# Mutating a Helical Minibinder Against Legionella CbpM

Our target was the chaperone-modulator protein CbpM from Legionella, with this sequence: MDKNVSFSYVEVCQKYNLSEELLTEMMEHGLFETRNLKKTQFDYFTLHKIQSAQRLQRDLGINMPGVVLVLELLEELERVRNELSILQRHVDEI

We started from this 92-residue minibinder: MRRVRAFRAVVADLQRLLGKTRRELNAYANGRKAEAKRLGSPTGDALEAFQKVLMPRANELADRIDRLAARLERELARRERAVALGLPDPDD

Modelled complex:
Amino acid sequence: MDKNVSFSYVEVCQKYNLSEELLTEMMEHGLFETRNLKKTQFDYFTLHKIQSAQRLQRDLGINMPGVVLVLELLEELERVRNELSILQRHVDEI
Amino acid sequence: MRRVRAFRAVVADLQRLLGKTRRELNAYANGRKAEAKRLGSPTGDALEAFQKVLMPRANELADRIDRLAARLERELARRERAVALGLPDPDD
Repeated sequence: MDKNVSFSYVEVCQKYNLSEELLTEMMEHGLFETRNLKKTQFDYFTLHKIQSAQRLQRDLGINMPGVVLVLELLEELERVRNELSILQRHVDEI
Repeated sequence: MRRVRAFRAVVADLQRLLGKTRRELNAYANGRKAEAKRLGSPTGDALEAFQKVLMPRANELADRIDRLAARLERELARRERAVALGLPDPDD
């Protein structure tokens, strides 16, 4: 995905088969912020979070507050994984 | 030995960060169990997310970090022994 390209509300709904109701719920629980959902331009990182949230809700059936918390913890684990990978490369060079 | 000690310090920081994250994971699971008990709803979905998604990833990272810590301790011991025998420290 081109990280310099944004997607309109209509494009996101069509590409990911997302309903207005689901996107509204995600916004209300703080997954992303906007003044007007239907005029929002979604960047790459926001789209990734929406897709991840959709998968978690579908696959595990947890409520949206739980989805948001799980995503935050998964993001923290990913940061640890990335820092570990960098450190491993440096240690391998010793 | 300076570089090895610096890497050991970074590993210790990652252990602390992961420890914090693991405590938050446990709090999540405990909170969802308590909420389900109060509401009479099934706890399986919240517990399943904890057991299937979050905890295995945290445990895998903890294992990798522990192995790296052990590797750094062995390397530091090797370099300390070499210096005691009069050999040069590779970091110097």

The site was a long, mostly helical stretch toward the target's C-terminus. Along it ran a hydrophobic stripe that included Val70, Leu73, Leu74, Leu77, Val80, Leu84, Leu87 and Val91, bordered by charged residues such as Glu76, Arg81, Glu83 and Asp92. The binder laid its first two helices along that stripe.

Every structure and every effect on binding I'll describe came from computation, and none was measured. Each mutant was made from the current lead, meaning the best design up to that point, and compared with it.

## E24D

We began in helix 1 of the binder, where Glu24 rested against the target's Leu73. E24D kept the negative charge and shortened the side chain by one carbon.

Now, when it came to E24D, predicted binding got worse, and the starting design remained the lead. The mutant had no reliable pose, so I can't say what Asp24 touched. Aspartate offers a leucine less aliphatic surface and is a poorer helix former, and either could have mattered.

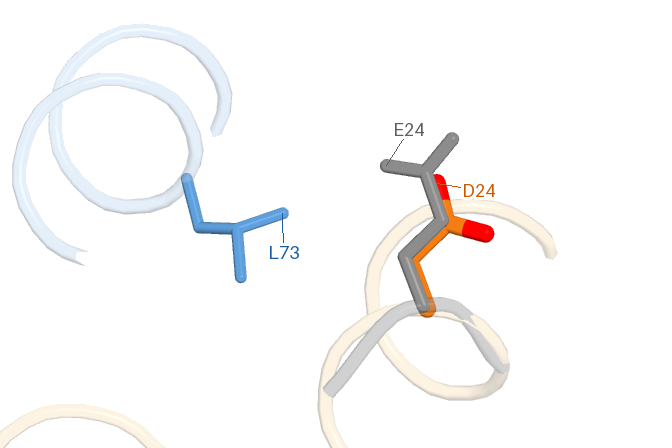
E24D near the target's Leu73, with the mutant laid onto the earlier design's pose; in the close-ups, the old side chain is gray, the new one orange and target residues blue. The close-ups each come from a single predicted structure, whose polar contacts are dashed; the text goes by what most predictions agree on, which may be fewer bonds.

## R64V

Over in helix 2, the binder's Arg64 lay against the target's Leu84. R64V replaced this long, charged side chain with a short, branched, hydrophobic one.

After R64V, the binder was predicted to bind more loosely, and we set the mutant aside. Again, its placement on the target was uncertain. Valine may sound like a natural partner for leucine, but it probably lacked the reach of arginine's carbon stem, and it also gave up a positive charge.

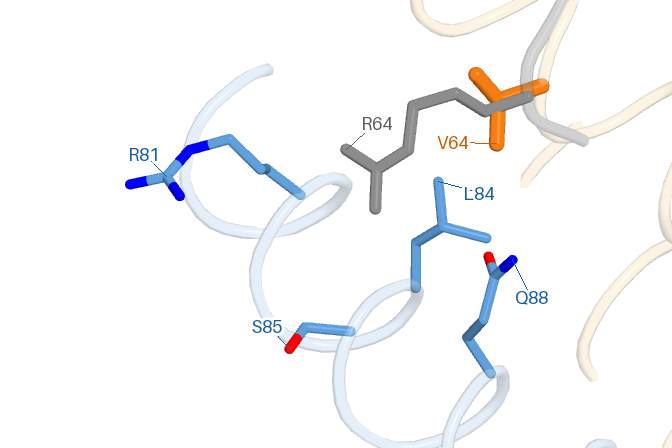
R64V, with the target's Arg81, Leu84, Ser85 and Gln88.

## R57E

Arg57, also in helix 2, only grazed the target's Leu74. R57E reversed its charge.

This mutant's predicted binding was stronger than the current lead's, so it became the lead. Glu57 formed a salt bridge with the target's Arg81. The binder's Tyr28 also picked up Ile62, Phe50 picked up Leu74, and Leu54 took over from Leu61 against Leu77. My reading is that an acid suited the neighborhood of Arg81 better than another positive charge, and let the helices settle a little differently.

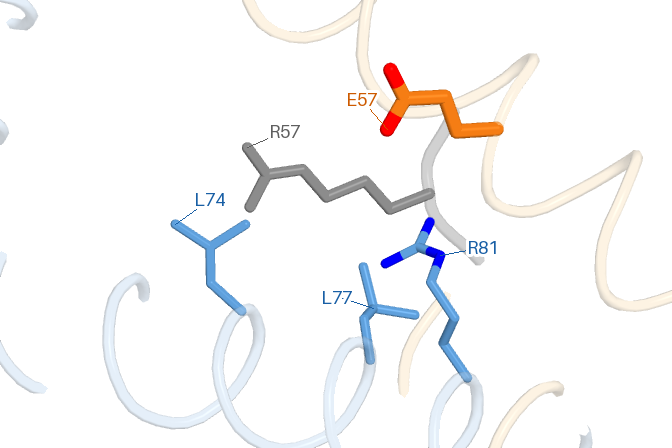
R57E, with the target's Leu74, Leu77 and Arg81.

## F50L

In the new lead, Phe50 of helix 2 nestled among the target's Leu60, Val70 and Leu74. F50L kept the position hydrophobic but removed the ring.

I'd call F50L a loser for predicted binding, and Phe50 stayed. Leu50 still touched Leu60 and Val70 but fell short of Leu74. Elsewhere, the binder's Tyr28 lost Ile62, Leu54 lost Leu77, and Arg71 lost a hydrogen bond to the backbone of Val91. The ring's breadth was probably needed to span this patch.

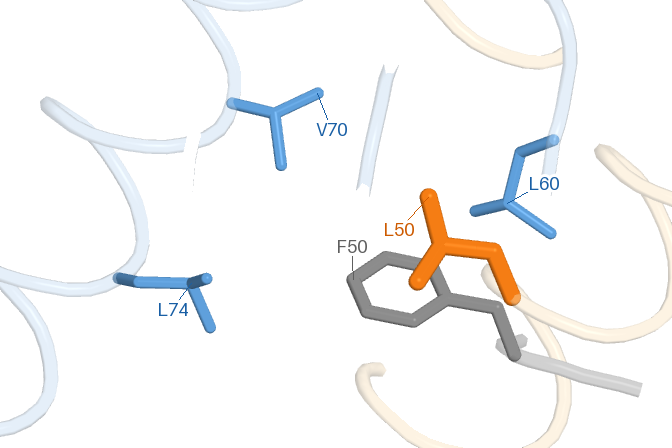
F50L, with the target's Leu60, Val70 and Leu74.

## R79Q

The binder's own Arg79, far along helix 2, just brushed the target's Ile94. R79Q made it neutral and somewhat shorter.

The computed verdict on R79Q was a large loss, and the lead was unchanged. Gln79 made no lasting contact with the target. The binder's Leu14 gained Leu84, while Tyr28, at the opposite end of the interface, lost Ile62 and Val70. The local contacts don't explain so large a drop.

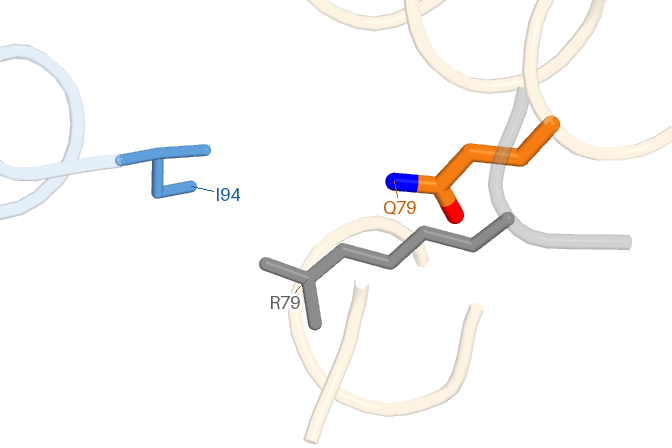
The binder's R79Q mutation, with the target's Ile94.

## V4E

Val4, near the start of helix 1, also made only glancing contact with the target's Ile94. V4E put a negative charge there.

With V4E introduced, binding was expected to weaken sharply, so we kept valine. No trustworthy pose emerged. A carboxylate may have been unwelcome beside isoleucine and the target's C-terminus, or it may have disturbed the binder's own packing, but both are guesses.

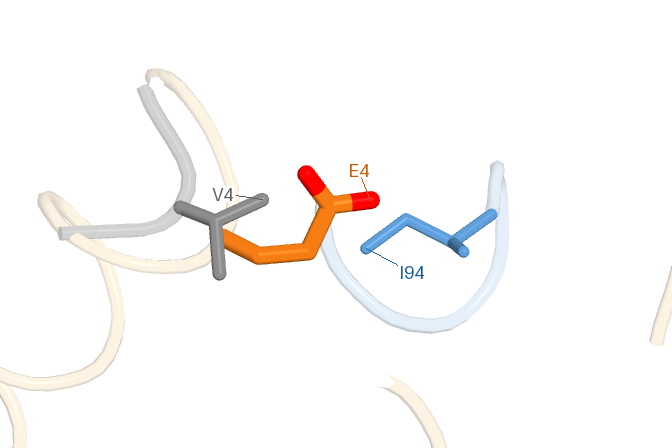
V4E, with the target's Ile94.

## I65Y

Ile65 in helix 2 packed against the target's Leu84. I65Y swapped it for a larger aromatic side chain with a polar tip.

When it came to I65Y, predicted binding got far worse, and the mutant was dropped. It could not be placed on the target with confidence. I suspect there was too little room for tyrosine where the binder's helices met the stripe.

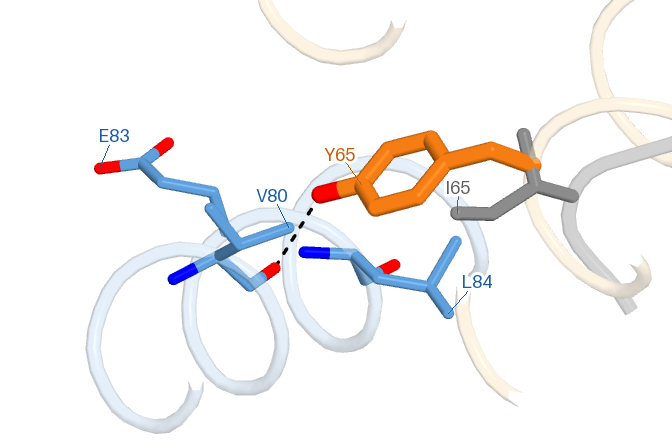
I65Y, with the target's Val80, Glu83 and Leu84.

## L25F

Back in helix 1, Leu25 touched the target's Leu73. L25F introduced a larger, aromatic side chain here.

After L25F, the binder was predicted to bind tighter, and this became the lead, carrying R57E with it. Phe25 kept Leu73 and extended to Val70, so the ring probably covered hydrophobic surface that leucine had left open.

Its neighbors shifted too. The binder's Leu18 replaced Leu17 against Val80, and Tyr28 gained a hydrogen bond to Asn63. Thr21 lost Leu77, while Glu24 left Leu73 and came near the target's like-charged Glu72.

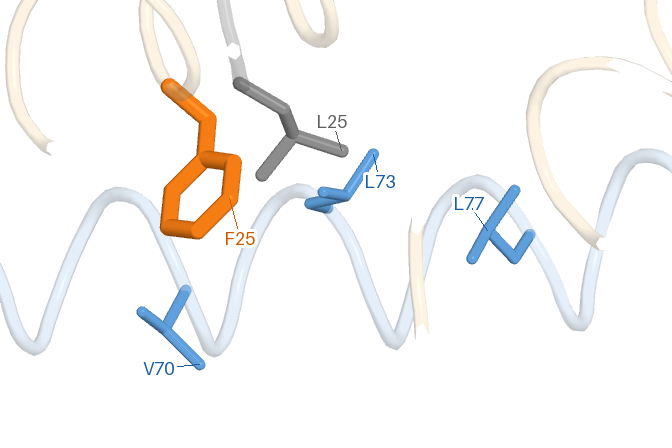
L25F, with the target's Val70, Leu73 and Leu77.

## L17R

That left Leu17 of helix 1 lying against the target's Glu76. L17R exchanged its hydrophobic side chain for a long, positive one.

The L17R mutant's computed binding was stronger than the current lead's, and it took over, retaining both earlier mutations. Arg17 formed salt bridges with Glu76 and Glu83 and packed on Val80, although it also approached the target's Arg79. The binder's Leu14 gained Val80 and Leu84, and Glu24 returned from Glu72 to Leu73. Leu18's contact with Val80 and Tyr28's hydrogen bond disappeared.

Leucine was probably a poor match for this charged border. The comparison couldn't separate the benefit of removing it from that of adding salt bridges.

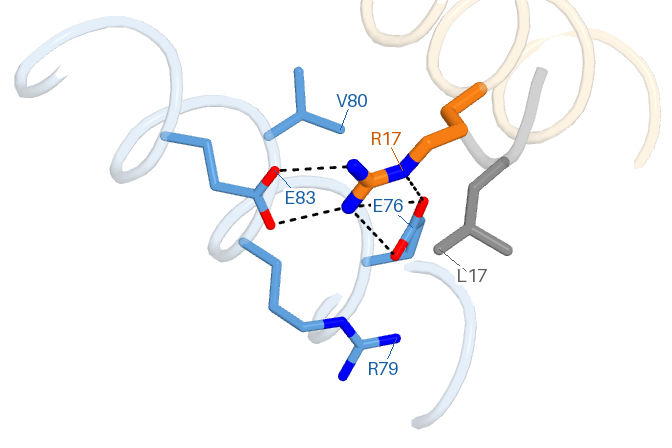
L17R, with the target's Glu76, Arg79, Val80 and Glu83.

## A58V

Ala58 in helix 2 scarcely reached the target's Leu77. A58V added a little hydrophobic bulk.

I'd call A58V neutral for predicted binding, and it wasn't carried forward. Val58 did pack against Leu77. But the binder's Leu54 already touched that residue, so perhaps there was little left to gain.

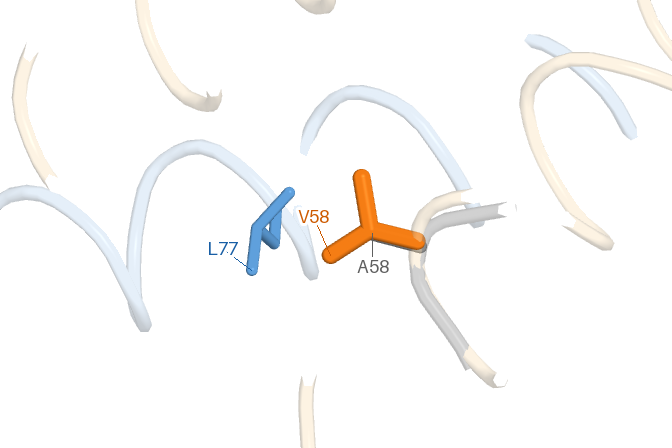
A58V, with the target's Leu77.

## L54Y

Leu54 itself, one turn away, sat against the target's Leu74 and Leu77. L54Y put a phenolic ring in its place.

The computed verdict on L54Y was neutral, so leucine stayed. Tyr54 touched the same target residues. There seemed to be room for a ring, but it found no new partner.

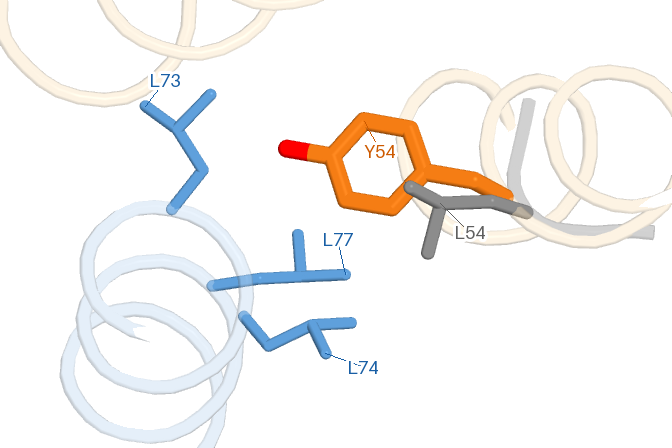
L54Y, with the target's Leu73, Leu74 and Leu77.

## V10F

In helix 1, Val10 packed against the target's Leu87. V10F enlarged it considerably.

With V10F introduced, binding was expected to stay about the same, and the lead stood. Phe10 still touched only Leu87. Unlike the ring at position 25, this one reached no further along the stripe, which may be why its size bought nothing.

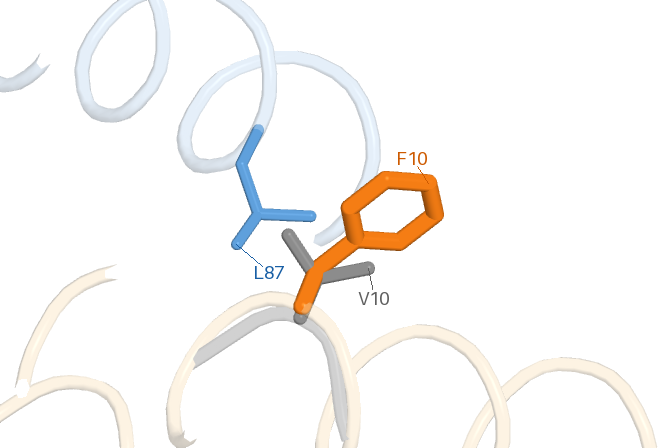
V10F, with the target's Leu87.

## R71W

Arg71 in helix 2 lay on the target's Val91 and formed a salt bridge with Asp92. R71W replaced it with a large, uncharged aromatic residue.

When it came to R71W, predicted binding stayed about where it was, and we kept arginine. Trp71 held on to Val91 and added Ile94, but the salt bridge went, as did the contact between the binder's Leu68 and the target's Gln88. Extra packing may have roughly paid for those losses.

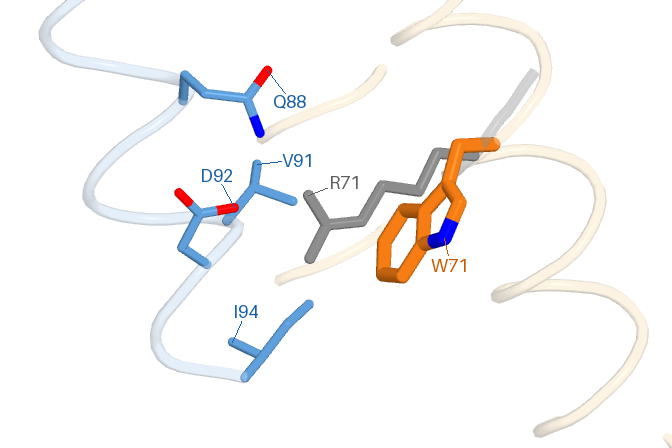
R71W, with the target's Gln88, Val91, Asp92 and Ile94.

## R64K

We returned to the binder's Arg64, still resting on the target's Leu84. R64K changed the head group while keeping a long stem and a positive charge.

After R64K, the binder was predicted to bind much as before, and the lead was retained. Lys64 packed on Leu84, though the binder's Leu68 lost Gln88. Taken with the earlier valine mutant, this suggested that length, charge or helix preference mattered more than arginine's particular head group.

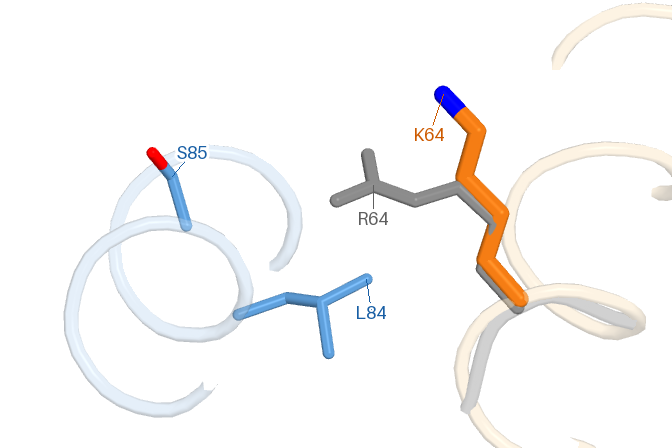
R64K, with the target's Leu84 and Ser85.

## R17P

The binder's Arg17 bridged the target's Glu76 and Glu83, packed on Val80 and sat near Arg79. R17P put proline, which usually strains a helix, in its place.

This mutant's predicted binding was on par with the current lead's, and it wasn't adopted. Pro17 only skimmed Glu76 and Arg79. The binder's Val4 gained Ile94, and Asp13 made a hydrogen bond involving backbone with the target's Arg79. Meanwhile, Leu14 lost Leu84, Tyr28 lost Val70, and Glu24 moved from Leu73 toward Glu72.

The contacts don't readily explain the tie. It does suggest that Arg17's salt bridges were dispensable, and that removing leucine may have contributed to the earlier gain.

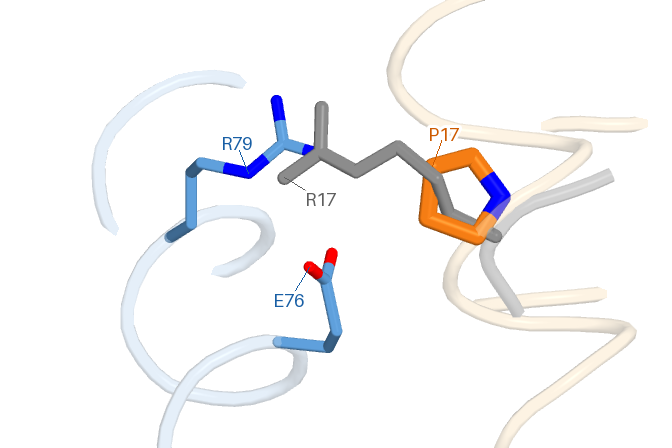
R17P near the target's Glu76 and Arg79, with the old binder laid onto the new pose.

## F7Y

Phe7 in helix 1 sat among the target's Leu87, His90, Val91 and Ile94. F7Y added a hydroxyl to its ring.

I'd call F7Y neutral for predicted binding, so phenylalanine stayed. Tyr7 kept Leu87, His90 and Val91 but lost Ile94, while the binder's Arg71 gained a hydrogen bond to the backbone of Val91. The ring probably did the main work in both versions.

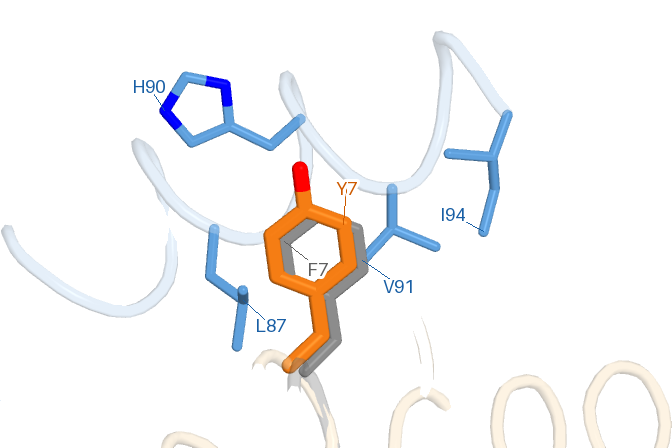
F7Y, with the target's Leu87, His90, Val91 and Ile94.

## L14W

Leu14 in helix 1 packed against the target's Val80, Glu83 and Leu84. L14W placed a bulky indole there.

The computed verdict on L14W was neutral, and the lead held. Trp14 kept those contacts, added Leu87 and hydrogen-bonded to Glu83. The binder's Leu18 gained Leu77, and Arg17 packed on Glu76 instead of Val80. However, Tyr28 lost Val70, and Glu24 left Leu73 for the vicinity of Glu72. Local gains may have been offset farther along the helix.

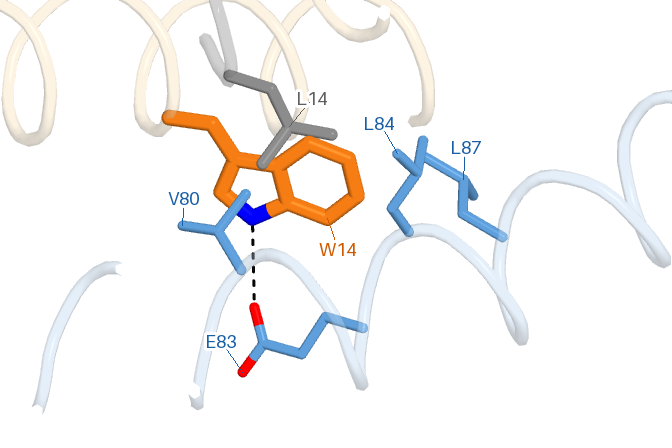
L14W, with the target's Val80, Glu83, Leu84 and Leu87.

## The resulting design

The best design overall carried R57E, L25F and L17R. Its predicted binding was far better than the starting design's, and its interface was modelled with confidence.

Here is its sequence: MRRVRAFRAVVADLQRRLGKTRREFNAYANGRKAEAKRLGSPTGDALEAFQKVLMPEANELADRIDRLAARLERELARRERAVALGLPDPDD

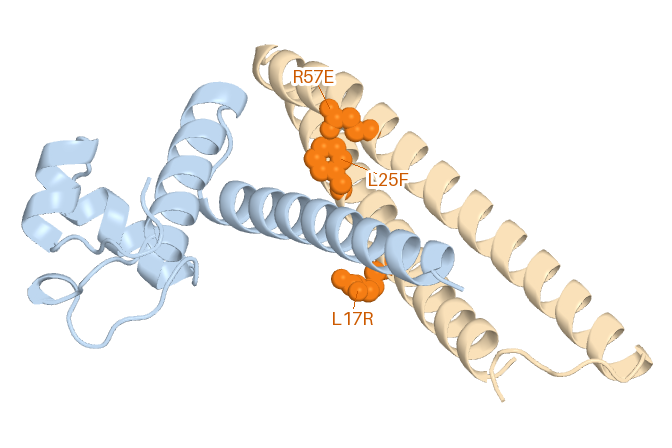
The final complex, with the target pale blue, the binder pale orange and the side chains that differ from the start as orange spheres.

## What CbpM wants from a binder

The predictions favored continuous cover of the target's hydrophobic stripe. At one end, that meant phenylalanine at binder positions 25 and 50, together spanning Leu60, Val70, Leu73 and Leu74, with Tyr28 alongside. In the middle, binder residues Leu14, Leu54, Leu61 and Ile65 covered the stretch from Leu74 to Leu84. At the other end, an aromatic ring at position 7 joined Val10, Leu68 and Leu72 around the target's Leu87 and Val91.

Along the borders, they favored an acid at binder position 57, facing the target's Arg81, and a long, basic side chain at 64. Arginine beat leucine at 17, although proline did about as well. Extra bulk at 10, 14, 54 and 58, or tryptophan at 71, was tolerated without predicted benefit.

They argued against shortening the side chain to aspartate at 24, leucine at 50 or valine at 64, and strongly against tyrosine at 65. They also favored keeping the binder's Val4 and Arg79. Both hardly touched the target, yet V4E and R79Q were among the costliest mutations in predicted binding.